What Helps a Minibinder Hold Mycothiol Acetyltransferase

Target, mycothiol acetyltransferase from Planococcaceae (possibly one domain of it): MNFQIRQARPGDSEAVAPLIVNAIGEIADHMTAENEPEKILQKLRAMVEGEHTRHSHRFTYVAEVDEAIAGILVLYHGKEAEALDRYLIEQLKQEGHARTIEPEAHLDEWYIDTVSVDPAFQGQRIGSRLFEYAETIVAENGGGKLALNVDLQKEGAIRLYHRLGFAITEPWTIIGEPFHHMVKTI
Starting design, a 65-residue minibinder: QDYFFVKNRPISPEALLAAMQERYGFTPEEREELKAEVERRGDLTQEEVYELMLEFRRRIKAERQ

Modelled complex:
Amino acid sequence: MNFQIRQARPGDSEAVAPLIVNAIGEIADHMTAENEPEKILQKLRAMVEGEHTRHSHRFTYVAEVDEAIAGILVLYHGKEAEALDRYLIEQLKQEGHARTIEPEAHLDEWYIDTVSVDPAFQGQRIGSRLFEYAETIVAENGGGKLALNVDLQKEGAIRLYHRLGFAITEPWTIIGEPFHHMVKTI
Amino acid sequence: QDYFFVKNRPISPEALLAAMQERYGFTPEEREELKAEVERRGDLTQEEVYELMLEFRRRIKAERQ
């Protein structure tokens, strides 16, 4: 089996958008201002294809197994996040949807927005390899803090992130739901 | 195993089916069959819906051979 991780391209949008939804759930409803699954996916595909929001191909990496996209990583530096979210807020406002998009990271840290692996590709350690890839990107860009947010109820995931060297630093809230903010220094 | 790491938010069965049915290339008839089965079982967790969907995918792949 051939395995590689590469930066996403606009043409990956149909493979990538479903994996984003599976990881972020109702945050996708909020960010798209849609409540119908097909419309949410359509807007997320457009976000992947575009240049200006969090889930752009610019910030997305794909794990390929024999040329099939088996998983994704969405990674960007917190210093970029405000502009990405401002663009989305303005776009939604032009569509008639006034809302806020809450920051998910501090300005001085890299942020893992999304890691998602297709369940059909389980047992191949793709998730672990995507985390390693994120750390490589941070190291190659001078190191620093690498952060993620995890739902308080996901005890197995919290234990995994501890094993990967992340530590809980503070509470965080996204769409009214509580998270642990976890950080690893690279 | 280690899928859906971050943010790992809950997703409704309807949204999960819509996202993954397209990815797996199910026909409209196959999508309706799977949706009906999820509804029939009721109150499935997200993980249980995934497991059912993967079993369904394996069955359909075997039938197409």

No laboratory measurement stands behind anything below: structures and binding effects alike are computed predictions, and whether any of these designs really binds is unknown.

What happens if the starting design takes two mutations at once, A15I in helix 1 and L54R in helix 3? The pair comes out behind in the prediction, so the starting design remains the running best. Ala15 hardly meets the target's Pro37, whereas Ile15 packs against it. At the other site, Leu54 packs on the target's Pro119 and Ala120, but Arg54 makes only slight contact with Pro119 and Gln122. Elsewhere, the binder's Phe4 loses its packing on Asn22 and Pro119. A likely reason is that a charged side chain suits the nonpolar Pro119/Ala120 patch poorly, though this step does not separate the two mutations.

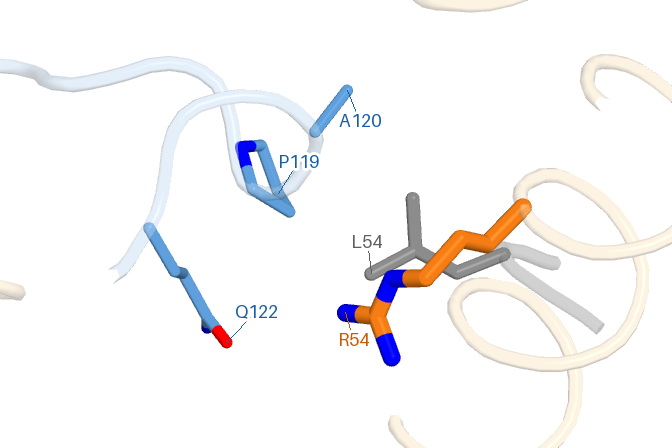
Close-up of L54R, with the old side chain in gray, the new one in orange and the target's Pro119, Ala120 and Gln122 in blue. Dashes in these pictures mark polar contacts in a single prediction; some don't hold up in repeat predictions, and the text doesn't count them.

Can the binding loop take F4M and R9Y while helix 3 takes L54Y? This trio is predicted to bind far more weakly, and the running best stays put. Phe4 packs on the target's Asn22, Ser116 and Pro119; Met4 only grazes Val115, Ser116 and Val117. Tyr54 touches Pro119 and Ala120 less firmly than Leu54 does. Tyr9 keeps most of Arg9's packing, including that on Ile24, Ile27 and Phe179, but loses the salt bridges to the target's Glu26 and Asp151. Tyr carries no positive charge to offer those acids, which may be part of the cost.

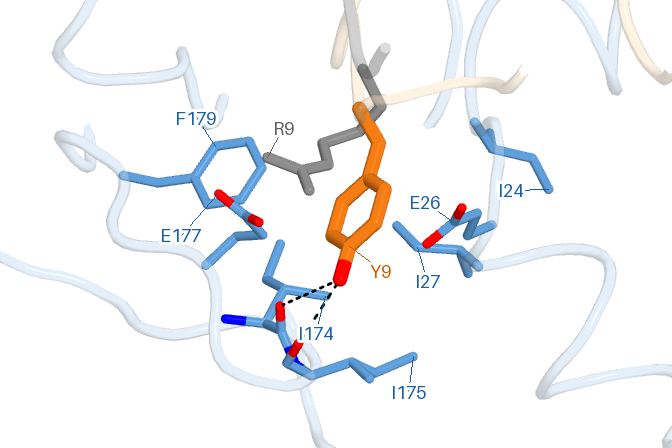
Close-up of R9Y, with the target's Ile24, Glu26, Ile27, Ile174, Ile175, Glu177 and Phe179.

What if three loop positions change together, through Y3V, V6A and I11E? Predicted affinity falls sharply, and the running best is unchanged. Before the step, Tyr3 packs on the target's Val117, Pro119 and Gln122, Ile11 packs on Val21, and Val6 sits among Ile112, Thr114, Val115, Phe131, Leu148 and Tyr161 while pairing backbone to backbone with Val115. Afterwards the model finds no placement it can trust, so there are no new contacts to read and no way to say which mutation matters most.

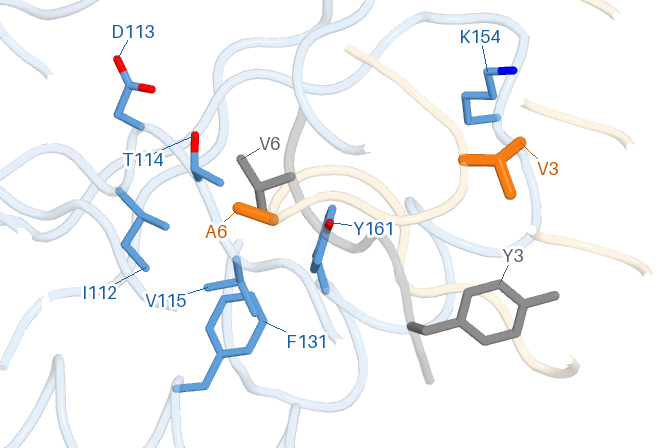
Close-up of V6A and Y3V, with target residues including Ile112, Thr114, Val115, Phe131 and Tyr161.

How does the loop fare with the single mutation K7H? It is inferior by the score, and the running best stands. Lys7 forms salt bridges with the target's Glu104 and Asp113, and its side chain also hydrogen-bonds to the backbone of Asp113. His7 keeps that last bond but neither salt bridge, and it loses the packing on Ile27 and Ile174. Nearby, the backbone pairing of Phe5 and Val6 with the target's Val115 disappears. The probable reason is charge: His is only weakly basic, while Lys is reliably positive.

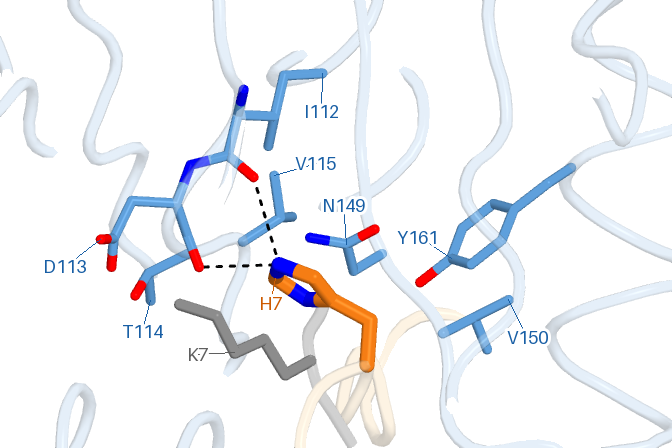
Close-up of K7H, with target residues including Asp113, Val115, Asn149 and Tyr161.

Does an aromatic ring serve better at the same position, with K7Y joined by its neighbor N8D? Computed binding goes down, and the running best is kept. Tyr7 gives up both salt bridges and only brushes the target's Asn22 and Lys154. Asp8 still pairs backbone to backbone with Ala23, as Asn8 does, but no longer packs on Lys154. Tyr3 and Phe4 also lose their packing on Pro119. As Tyr is uncharged, it presumably cannot replace what Lys7 gives to Glu104 and Asp113, although N8D may contribute too.

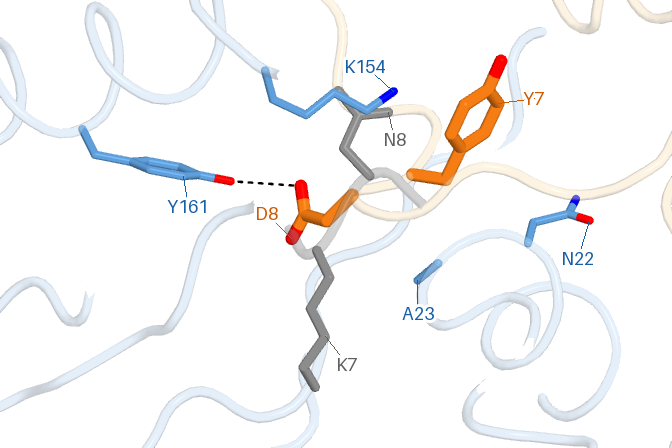
Close-up of K7Y and N8D, the old binder laid onto the new pose, with the target's Asn22, Ala23, Lys154 and Tyr161.

What does A15L do in helix 1, on its own? It comes out ahead in the prediction and becomes the running best. Where Ala15 hardly touches Pro37, Leu15 packs on the target's Val21, Pro37 and Ile40. The loop resettles as well: Phe4 leaves Asn22 and Pro119 for Gly127 and Leu160. Leu15's larger nonpolar side chain probably fills a greasy site that Ala is too short to reach.

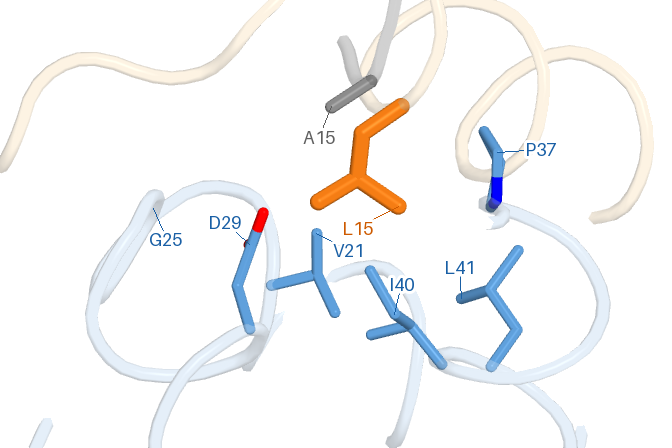
Close-up of A15L, with the target's Val21, Gly25, Asp29, Pro37, Ile40 and Leu41.

Now F5L and N8A enter the loop while Y50R enters helix 3: what is the result? The trio is superior by the score and is the new running best. Phe5 packs on the target's Ser116 and Val117; Leu5 packs on Asn22, Ala23 and Ser116. Ala8 keeps its backbone pairing with Ala23 but drops the packing on Lys154. Tyr50 has one hydrogen bond to Asn22, whereas Arg50 bonds to both the side chain and the backbone of that residue. Arg's several hydrogen-bonding groups may help there, but the gain belongs to all three mutations jointly.

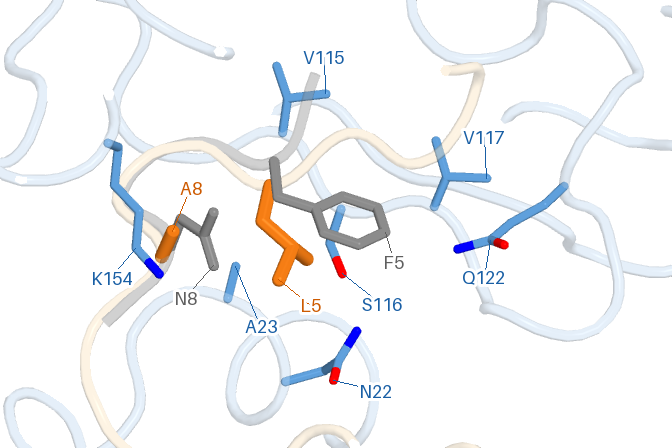
Close-up of F5L and N8A, with target residues including Asn22, Ala23, Ser116, Val117 and Lys154.

Can the running best accept P10D at the end of the loop and A19R in helix 1? Predicted affinity falls by a large margin, and neither mutation is carried forward. Pro10 shares a backbone-to-backbone hydrogen bond with the target's Glu26, and Ala19 packs on Pro18 and Leu41. With both changed, the model gives no dependable placement. A long, charged Arg may be too much for the snug, nonpolar spot that Ala19 occupies, but the contacts cannot confirm this.

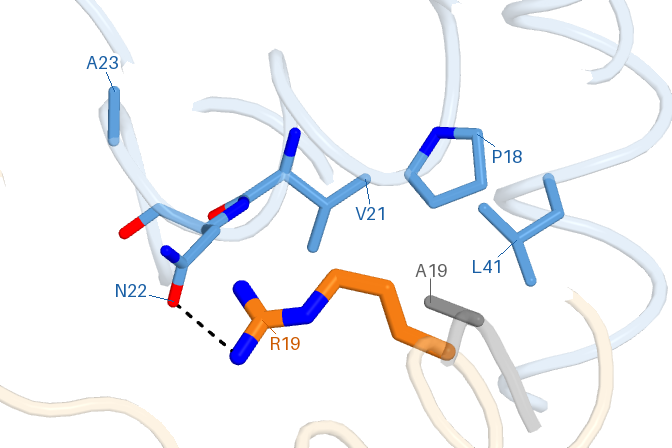
Close-up of A19R, with the target's Pro18, Val21, Asn22, Ala23 and Leu41.

Would more aromatic surface in the loop help, with D2F, P10F and I11Y together? The set is predicted to bind much more weakly, so the running best holds. Asp2's side chain hydrogen-bonds to the backbone of the target's Gly123; Phe2 only packs on Gln122. Phe10 loses the backbone pairing with Glu26, and Tyr11 leaves Val21 and Gly25 for Glu26. The whole pose shifts, and Phe4 loses its contacts with Val117, Gly127 and Phe131. Three bulky rings may simply crowd the loop out of place.

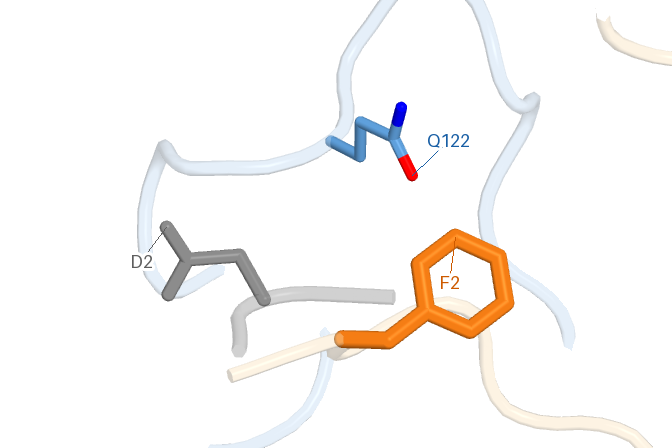
Close-up of D2F, the old binder laid onto the new pose, with the target's Gln122.

What follows from L5Y, K7H and R9P in one step? Computed binding goes down, and the running best remains. Tyr5 keeps its packing on the target's Asn22 and Ala23 but not on Ser116. His7 forms hydrogen bonds to Glu104 and Tyr111, yet no salt bridge. Pro9 loses its backbone pairing with Ala23 and all of Arg9's salt bridges, to Glu26, Asp151 and Glu177. The loss of positive charge opposite so many acids is a plausible cause, with the share of each mutation unknown.

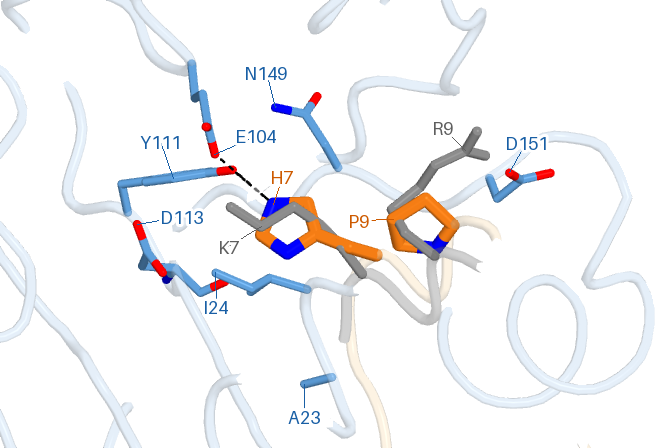
Close-up of K7H and R9P, with target residues including Glu104, Asp113, Asn149 and Asp151.

How does the design respond to Y3E in the loop and L54V in helix 3? The pair is predicted to bind more tightly and becomes the running best. Tyr3 packs on the target's Pro119 and Gln122; Glu3 moves to Gly156 and Ala157, with its backbone hydrogen-bonded to Tyr161. Val54 packs on Pro119 and Ala120 just as Leu54 does, probably because it is smaller but still nonpolar. Lys7 gains a hydrogen bond to Tyr111, while Phe4 loses its backbone pairing with Val117. The contacts do not show which mutation earns the gain.

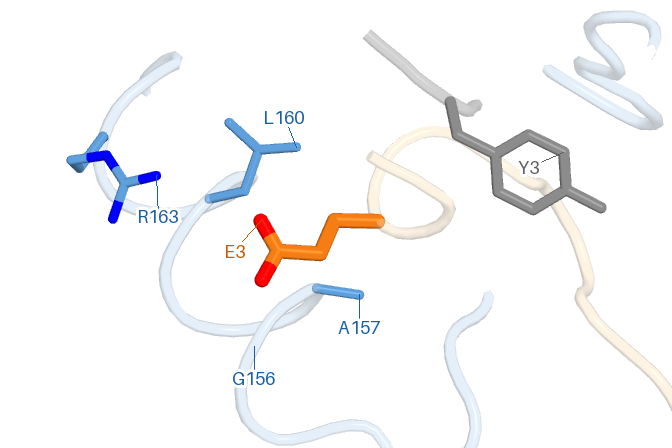
Close-up of Y3E, the old binder laid onto the new pose, with the target's Gly156, Ala157, Leu160 and Arg163.

What if E3P, R23L in helix 1 and E47D in helix 3 arrive together? The prediction barely moves, and the running best is retained. Pro3 packs on the target's Gly127, Ser128, Phe131, Leu160 and Leu164, while Phe4 gives up the first three of these. Leu23 still packs around Pro18, Leu19 and Asp118, but loses Arg23's salt bridge to Asp118 and its hydrogen bonds to the backbone of Ala15 and Ile69. Position 47 has no steady target contact before or after. Gains and losses may be cancelling out.

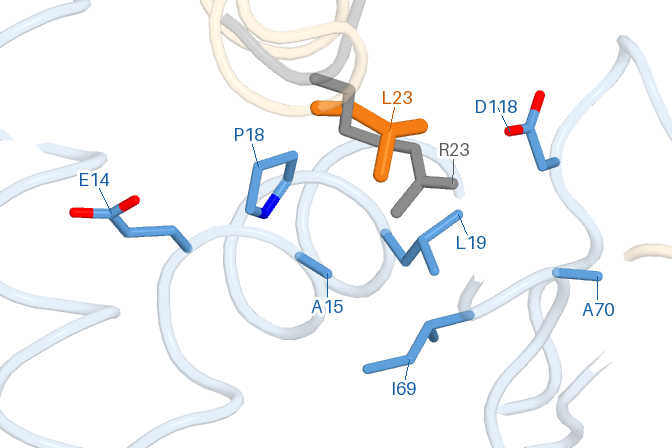
Close-up of R23L, with target residues including Ala15, Pro18, Leu19, Ile69 and Asp118.

Do E3L, L15S and E22D, the last two in helix 1, suit the running best? They come out behind in the prediction and are not kept. Leu3 moves to the target's Gln122, giving up Gly156, Ala157 and the backbone bond to Tyr161. Ser15 only skims Val21 and Pro37, where Leu15 packs on both and on Ile40. Asp22 has no steady contact, while Glu22 forms a salt bridge with Arg45. Small, polar Ser is probably a poor filler for a nonpolar site, though the three effects are not separated.

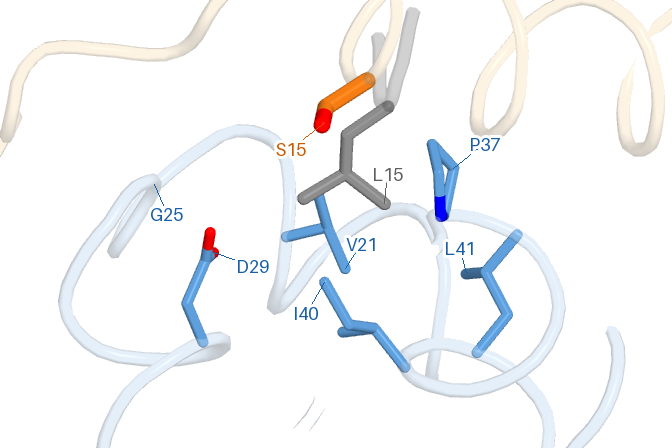
Close-up of L15S, with the target's Val21, Gly25, Asp29, Pro37, Ile40 and Leu41.

What does the loop lose or gain by V6G alone? Predicted affinity drops steeply, and the running best is unchanged. Val6 packs on the target's Thr114, Val115 and Phe131 and pairs backbone to backbone with Val115. Gly6 has none of that packing and pairs with Asp151 instead. Glu3 also loses Ala157 and its backbone bond to Tyr161. Gly has no side chain to pack, and its flexibility may let the loop wander.

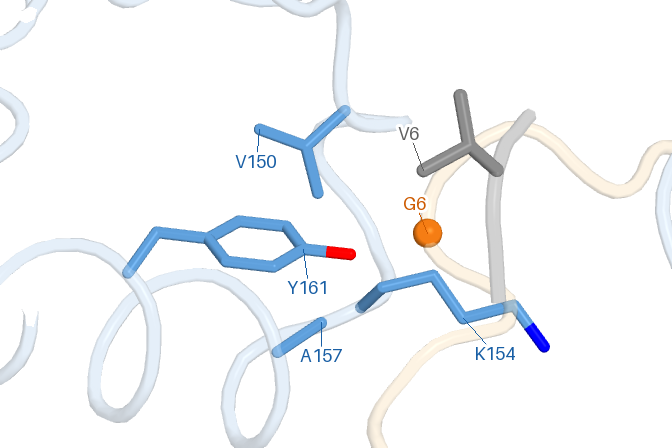
Close-up of V6G, the old binder laid onto the new pose, with the target's Val150, Lys154, Ala157 and Tyr161.

Can helix 3 carry an acid at the Pro119/Ala120 patch, through V54E alone? It is far inferior by the score, and the running best stays. Val54 packs on both target residues; Glu54 scarcely meets them. Tyr24 loses its packing on Ala120 as well, and Lys7 loses its hydrogen bond to Tyr111. The likely reason is that a charged group gains nothing from this nonpolar surface.

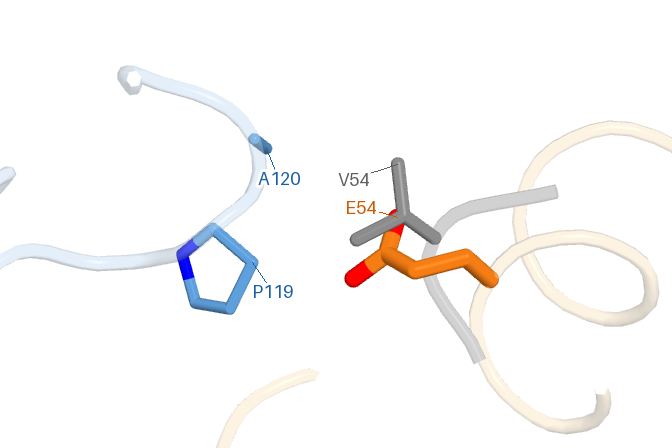
Close-up of V54E, with the target's Pro119 and Ala120.

And if E3P returns, this time beside F4E? Computed binding stays about level, so the running best is not replaced. Phe4 packs on the target's Gly127, Ser128, Phe131 and Leu160, and Pro3 now covers all four. Glu4 turns to Val117 and Gln122, pairs with Val117 through its backbone, and hydrogen-bonds through its side chain to the backbone of Gly123. Pro3 may thus make up for the packing that Phe4 no longer provides.

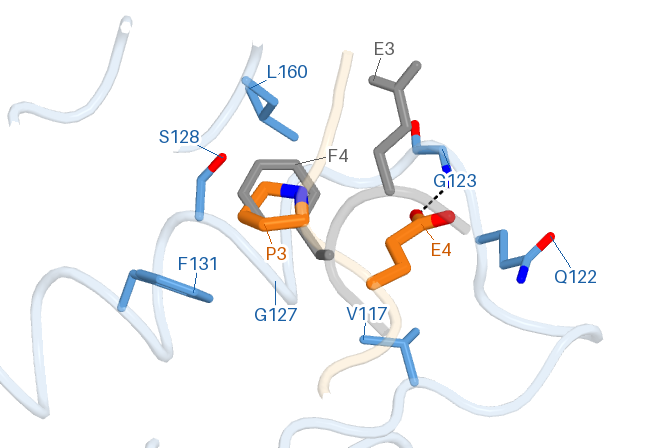
Close-up of F4E and E3P, with the target's Val117, Gln122, Gly123, Gly127, Ser128, Phe131 and Leu160.

The overall best is therefore the design carrying Y3E, F5L, N8A, A15L, Y50R and L54V, which is predicted to bind far more tightly than the starting design.

Best design: QDEFLVKARPISPELLLAAMQERYGFTPEEREELKAEVERRGDLTQEEVRELMVEFRRRIKAERQ

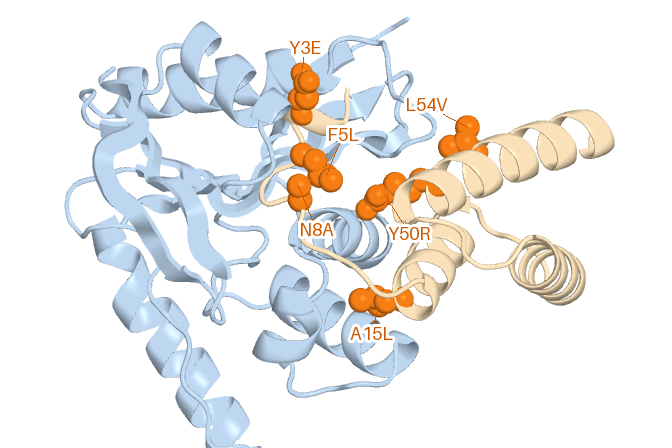
The whole complex, with the target in pale blue, the binder in pale orange and the side chains that differ from the starting design as orange spheres.

What does this target want from a binder? The predictions favor a loop, residues 3 to 11, that keeps its backbone pairing with the target, backed by helices 1 and 3. Position 6 needs a Val-like side chain: Gly alone is very costly, and Ala fails in company. Position 7 wants Lys, facing Glu104 and Asp113; His alone is worse, and Tyr does no better alongside N8D. Arg at 9 looks valuable for its salt bridges, though Tyr and Pro were tried there only in combinations.

In helix 1, position 15 favors Leu against Val21, Pro37 and Ile40; Ile and Ser appear only in losing groups. In helix 3, position 54 wants a compact nonpolar side chain on Pro119 and Ala120. Glu is clearly unfavorable there, and Arg and Tyr, each tested with other mutations, point the same way. Arg50, bonded to Asn22, belongs to a favorable trio but is unproven alone.

Some positions look more forgiving. Glu or Pro can sit at 3, Phe or Glu at 4 when Pro is at 3, and losing Arg23's salt bridge goes unpunished in its one trial, where other mutations may hide a cost. The things to avoid are charge on the nonpolar patches, loss of positive charge opposite the acids and, more tentatively, bulk at positions 10, 11 and 19, where every change tried came in a group that fared far worse.